# Minibinder design against a Microviridae nonstructural protein

The target is a nonstructural protein from Microviridae sp.

Target sequence: MQKSVYAVYDCKAQIFGNPFFALNDGVALRDFSTAATDPASTISQHPVDFSLFKIGMYDDFKGQLMPLEANINLGLASQFTQGELNVS

Starting binder: SRAARKQLIQVLRAQIKAIEKKKKEGDPPGSAKIILKMDAAQVKVLKKEAAKEGSEEAEEDIEELEELLEEYEELLEEFEELAAQ

The predicted pose of the binder on its target:
């Protein structure tokens, strides 16, 4: 079975965080958007600085990591935050 | 894929908005050029896939992606020039 490999890029620190697995892009995005809206997370504090990338695949039968031809930008954290436009 | 093209269109729009916000607030641009390089590489892959697909929608999506990359690059170059002054 192949699993997708993701990492969050910190634009200010200029580094990817630790890679993690998710079943598919939808699950990875849901987890990322949850972090982007969690006030305790660093991502929610600086949402213009964090982007979710898909960086590879992992084959758990062969124990092999496989890079993608290009990293896939799945989203910027600020896409998942809403302004306080209708709340005073 | 179609979903991948639409997703990246929305990502690029958000990145342009984020750079505009940083410029307005006086924040430095950071490593936005590194993100731009990764996005450009992704568009090249999507363009190869779109050529195989051959649909009018795929061609329109690639045109929009390339226009957004150009807009992002121009905005970032202007911003970096201001930050260097």
């Amino acid at each position: 079975m192949q699993k997708s490999v993701y990492a969050v890029y910190d634009c200010k620190a200029q580094i990817f965080g630790n890679p993690f697995f998710a079943l598919n892009d939808g699950v990875a995005l849901r987890d990322f958007s949850t972090a982007a809206t969690d006030p305790a997370s660093t991502i929610s504090q600086h949402p213009v600085d964090f982007s979710l990338f898909k960086i590879g695949m992992y084959d758990d039968f062969k124990g092999q990591l496989m890079p993608l031809e290009a990293n896939i930008n799945l989203g910027l954290a600020s896409q998942f935050t809403q302004g306080e436009l209708n709340v005073s | 894929s179609r979903a991948a093209r639409k997703q990246l269109i929305q990502v690029l729009r958000a990145q342009i908005k984020a750079i505009e916000k940083k410029k307005k607030e006086g924040d430095p641009p950071g490593s936005a050029k590194i993100i731009l390089k990764m996005d450009a590489a992704q568009v090249k892959v999507l363009k190869k896939e779109a050529a195989k697909e051959g649909s009018e929608e795929a061609e329109e999506d690639i045109e929009e992606l390339e226009e957004l990359l150009e807009e992002y690059e121009e905005l970032l170059e202007e911003f970096e020039e201001l930050a260097a002054q």

All structures and outcomes here come from computational predictions of the interface, and no affinity has been measured.

## 1. I34L and D39M

Computed binding goes down sharply with I34L and D39M, and the starting binder remains the working design. Binder Ile34 only grazes target Tyr9, while binder Asp39 hydrogen-bonds to target Asn73. The variant has no reliable placement on the target. Methionine is a poor substitute for a carboxylate, which may explain this, but neither change is tested alone.

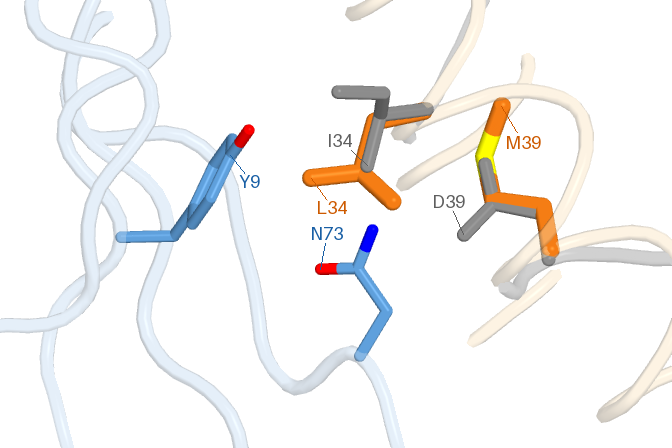
D39M and I34L near target Tyr9 and Asn73, overlaid on the earlier pose, with old side chains gray, new ones orange and target residues blue. Here and below, any dashes link polar atoms that lie close in one sampled model; the text follows the consensus of the predictions, so the two can differ.

## 2. L8M and D39Q

The predicted effect of L8M with D39Q is strongly negative. Binder Leu8 brushes target Asn73, the hydrogen-bond partner of Asp39, and the variant again fails to dock convincingly. Glutamine is polar but longer than aspartate and uncharged, so length or charge may matter at 39, although L8M could contribute.

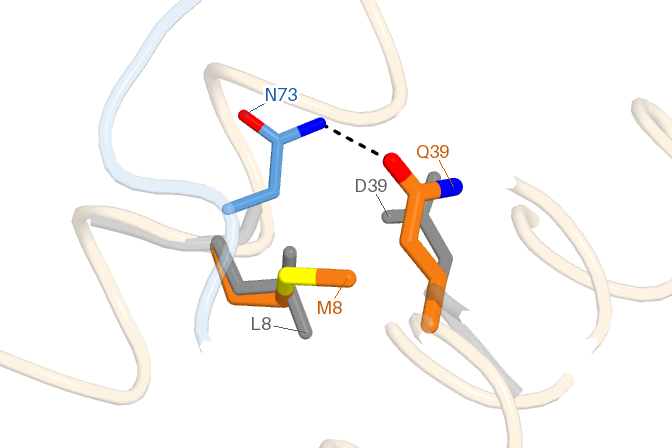
D39Q and L8M beside target Asn73.

## 3. Q7F and S31D

Q7F with S31D is computed to be highly unfavorable. Binder Gln7 rests on target Leu74, and Ser31, in the binder's loop, touches target Cys11 and Gln14 and hydrogen-bonds to the Cys11 backbone. No dependable complex emerges. A charged group may fit poorly so close to the target backbone, or the ring at 7 may be responsible.

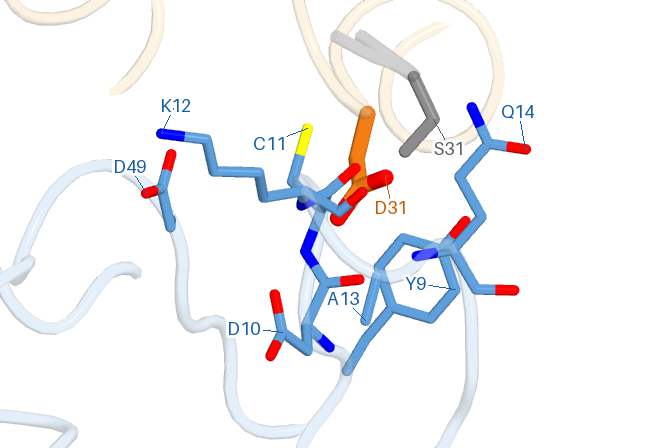
S31D overlaid on the earlier pose, near target Cys11, Lys12 and Gln14.

## 4. V11Y and K48T

With V11Y and K48T, computed binding falls steeply and the binder's position becomes uncertain. Its Val11 lies against target Asn73 and Gly75, where tyrosine may lack room. Its Lys48 forms a salt bridge with target Glu69, which threonine cannot do. Either change could account for the drop.

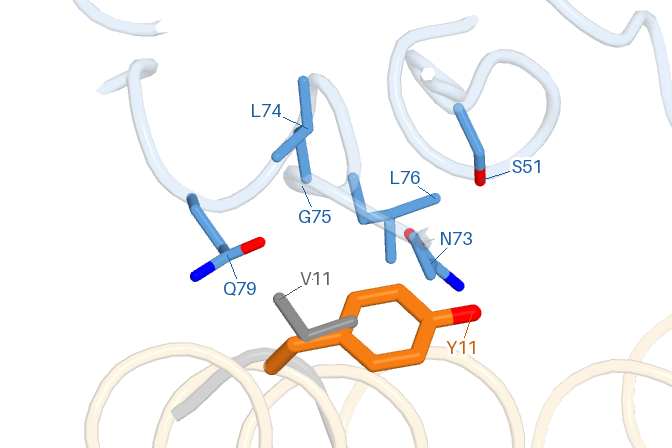
V11Y overlaid on the earlier pose, near target Asn73, Leu74 and Gly75.

## 5. Q15H and Q42N

Q15H and Q42N together have a large negative predicted effect. Binder Gln15 hydrogen-bonds to target Asn73, while Gln42 bonds to that residue's backbone and leans on target Ile72. The variant finds no trustworthy pose. Both replacements are polar, so the reach and geometry of the glutamines may be what is missing.

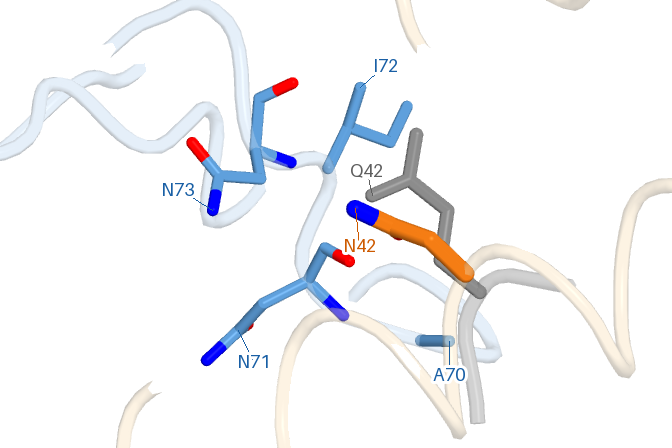
Q42N overlaid on the earlier pose, near target Ile72 and Asn73.

## 6. P29R

Computed binding goes up with P29R, and this variant becomes the working design. Neither proline nor arginine at this loop position makes a lasting target contact. Elsewhere, binder Ile34 settles against target Tyr9 and Met38 against target Asn71, while Ile35 loses target Cys11. Removing proline may let the loop relax, but no direct contact explains the gain.

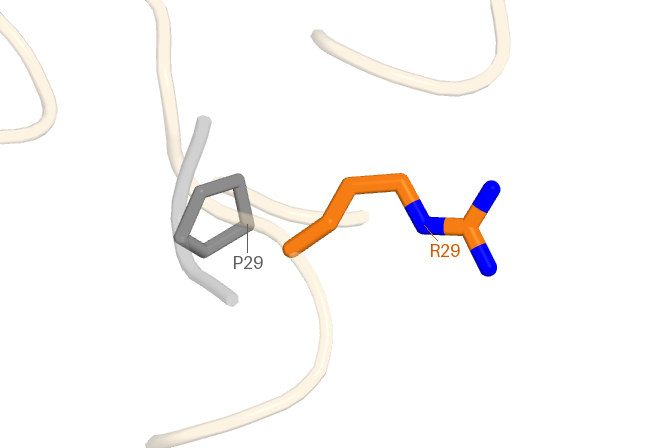
P29R, with no target residue close enough to be drawn.

## 7. A14E and A18V

A14E with A18V is computed to be very unfavorable. In the binder's first helix, position 14 still meets target Gln79, and Val18 adds target Leu76 to alanine's contact with Val48. However, the binder shifts, its Lys22 loses a salt bridge to target Asp49, and its Met38 leaves Asn71. Larger side chains here may push the helix out of place.

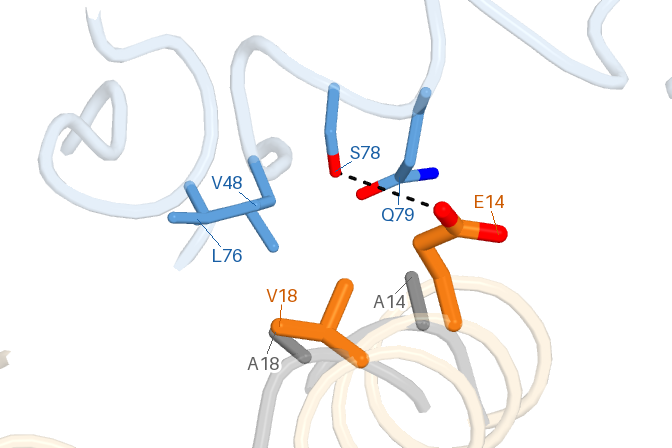
A14E and A18V near target Val48, Leu76 and Gln79.

## 8. G30Q and K48R

G30Q and K48R leave computed binding about level and are not kept. Gln30 gives up glycine's faint contact with target Cys11, and Arg48 preserves the salt bridge to target Glu69. Binder Lys22 also ends up near the like-charged target Lys12, with no evident net cost.

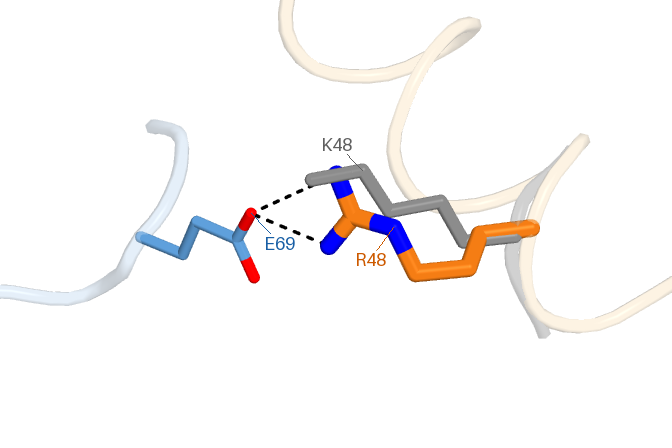
K48R beside target Glu69.

## 9. A18V and I35L

The predicted effect of A18V with I35L is neutral, so the working design stands. Val18 stays on target Val48, and position 35, in the binder's second helix, trades target Tyr9 for Phe53. Binder Met38 moves from Asn71 to Tyr9, Gln7 gains a hydrogen bond to the target's Leu74 backbone, and Val11 loses Gly75. Since Val18 is tolerated here, A14E is the likelier cause of the drop in variant 7.

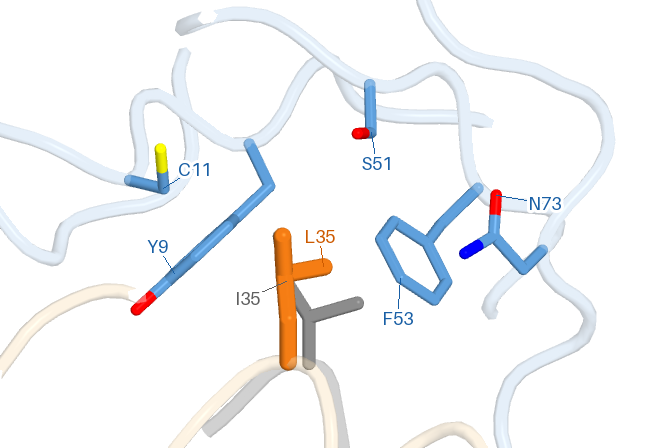
I35L near target Tyr9, Cys11 and Phe53.

## 10. V45H and K48H

Computed binding goes down with V45H and K48H. Both binder positions originally engage target Glu69, Val45 by packing and Lys48 by a salt bridge. His45 hardly reaches it, and His48 holds no stable contact. Histidine is shorter than lysine and mostly uncharged at neutral pH, which probably makes it a poor partner for this glutamate.

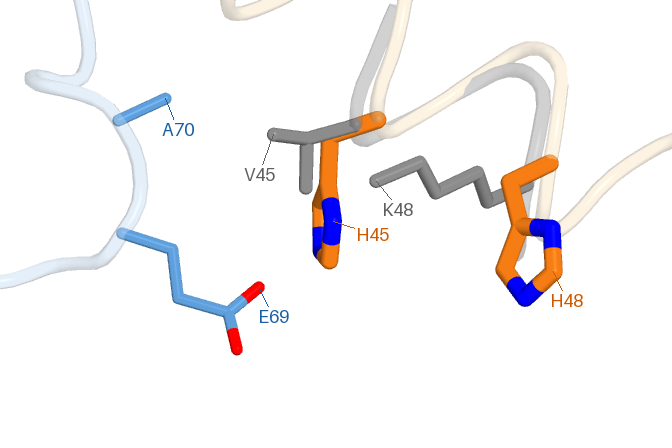
V45H and K48H near target Glu69 and Ala70.

## 11. L8Y

L8Y is computed to be unfavorable. Where leucine only skims target Asn73, tyrosine packs against it and hydrogen-bonds to its backbone. Binder Gln42, however, loses its own bond to that backbone. The new contact appears to displace a more useful one.

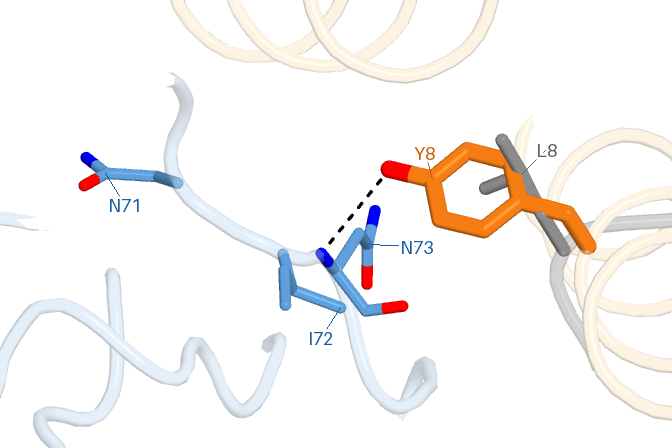
L8Y near target Asn71, Ile72 and Asn73.

## 12. K48R

On its own, K48R makes essentially no difference to computed binding and is not adopted. Arginine forms the same salt bridge with target Glu69 as lysine, suggesting that either long, positive side chain serves.

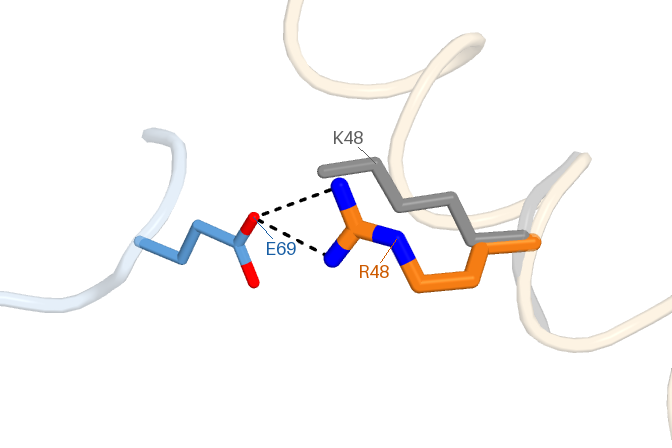
K48R next to target Glu69.

## 13. I35Y

The predicted effect of I35Y is severely negative. Binder Ile35 sits against target Tyr9, and with tyrosine in its place no credible complex is modelled. Since leucine is tolerated, the site probably suits a medium aliphatic group and cannot accommodate the larger ring and its hydroxyl.

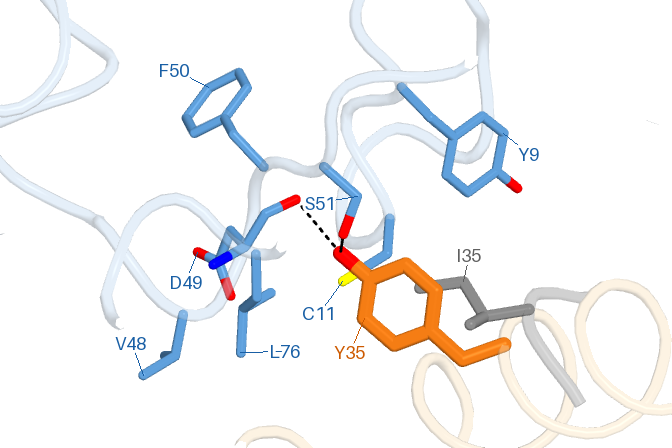
I35Y near target Tyr9, Cys11 and Ser51.

## 14. S31G and I35L

S31G with I35L is computed to be favorable, and both join the working design. Ser31 by now only packs against target Cys11, whereas Gly31 forms a backbone-to-backbone hydrogen bond with it. As in variant 9, position 35 moves from target Tyr9 to Phe53, Met38 from Asn71 to Tyr9, and Gln7 bonds to the Leu74 backbone. That variant was neutral, which hints that glycine helps the loop fit, though S31G is never tested alone.

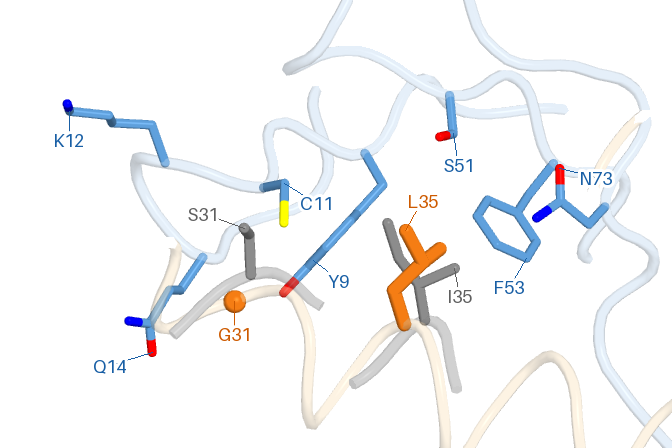
I35L and S31G near target Tyr9, Cys11 and Phe53.

## 15. Q7R and P28S

Computed binding rises with Q7R and P28S, and both are carried forward. Arg7 still lies on target Leu74 but lacks glutamine's hydrogen bond to its backbone. Ser28 lightly touches target Lys12, where proline had no persistent contact. These contacts do not explain the gain, and neither change can be credited separately.

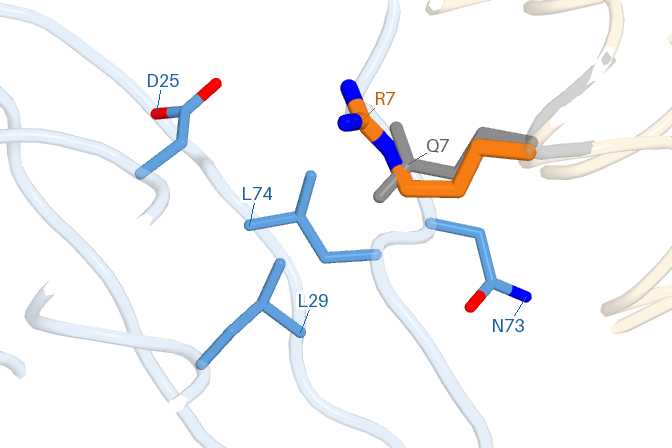
Q7R near target Asp25, Leu29 and Leu74.

## 16. A18L and L35K

A18L and L35K send computed binding far down, leaving no well-defined pose. In the working design, binder Ala18 meets target Val48, and Leu35 nestles among target Tyr9, Cys11 and Phe53. Lysine would put a charge into that largely nonpolar patch, and leucine at 18 may add crowding.

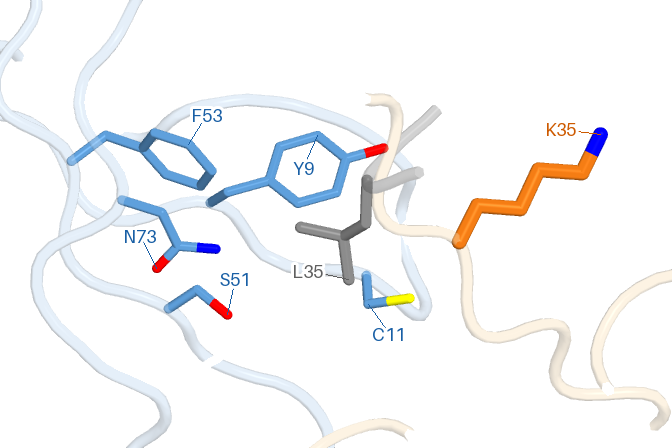
L35K overlaid on the earlier pose, near target Tyr9, Cys11 and Phe53.

## 17. K21W and V45A

For K21W with V45A, the predicted effect is strongly negative, and the binder cannot be placed with confidence. Its Lys21 lies at the fringe of target Val48, and its Val45 packs against target Glu69. Tryptophan adds bulk at one site while alanine removes packing at the other, and their effects cannot be separated.

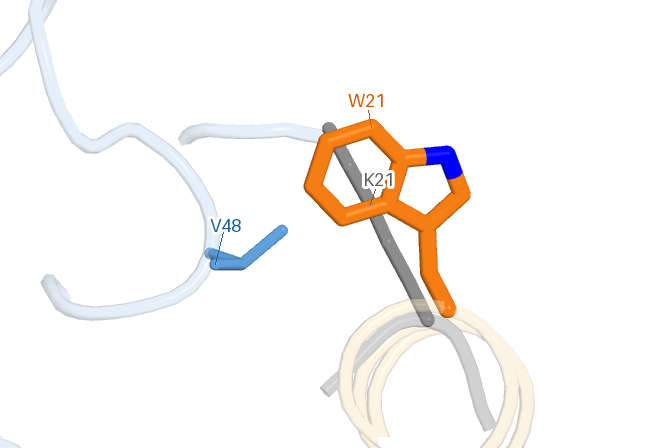
K21W overlaid on the earlier pose, near target Val48.

## The best design and what the target favors

The best design is variant 15, which carries Q7R, P28S, P29R, S31G and I35L. Its computed binding is far above that of the starting binder, and its interface is confidently modelled.

Final binder: SRAARKRLIQVLRAQIKAIEKKKKEGDSRGGAKILLKMDAAQVKVLKKEAAKEGSEEAEEDIEELEELLEEYEELLEEFEELAAQ

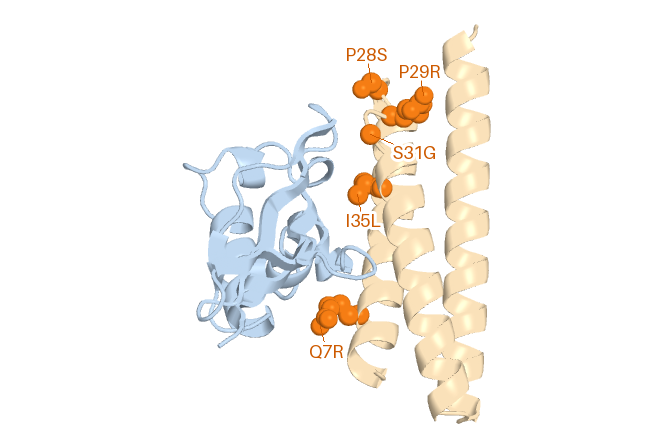
The final complex, with the target pale blue, the binder pale orange and side chains that differ from the start as orange spheres.

The predictions favor nonpolar binder residues at 34, 35 and 38, covering target Tyr9, Cys11, Phe16 and Phe53. Leucine or isoleucine suits position 35. Along the first helix, compact Val11, Ala14 and Ala18 lie against target Gly75, Gln79 and Val48 respectively, and Arg7 rests on Leu74.

Target Asn73 is the polar center, hydrogen-bonded by binder Gln15, Asp39 and Gln42. Every variant that replaces one of these has much weaker computed binding, though always with a second change present. At the edges, the models favor lysine or arginine at 48 for target Glu69, with Val45 alongside. They also pair binder Lys22 with target Asp49 and binder Asp27 with target Lys12. The best loop has Ser28 and Arg29 in place of prolines, and Gly31 bonded to the target's Cys11 backbone.

The predictions argue against tyrosine at binder position 35, and against tyrosine at 8, where it appears to disrupt the bonding around target Asn73. Less certainly, because the changes come in pairs, they disfavor a charge at 14, 31 or 35, bulky side chains at 11, 18 or 21, and loss of the positive charge at 48.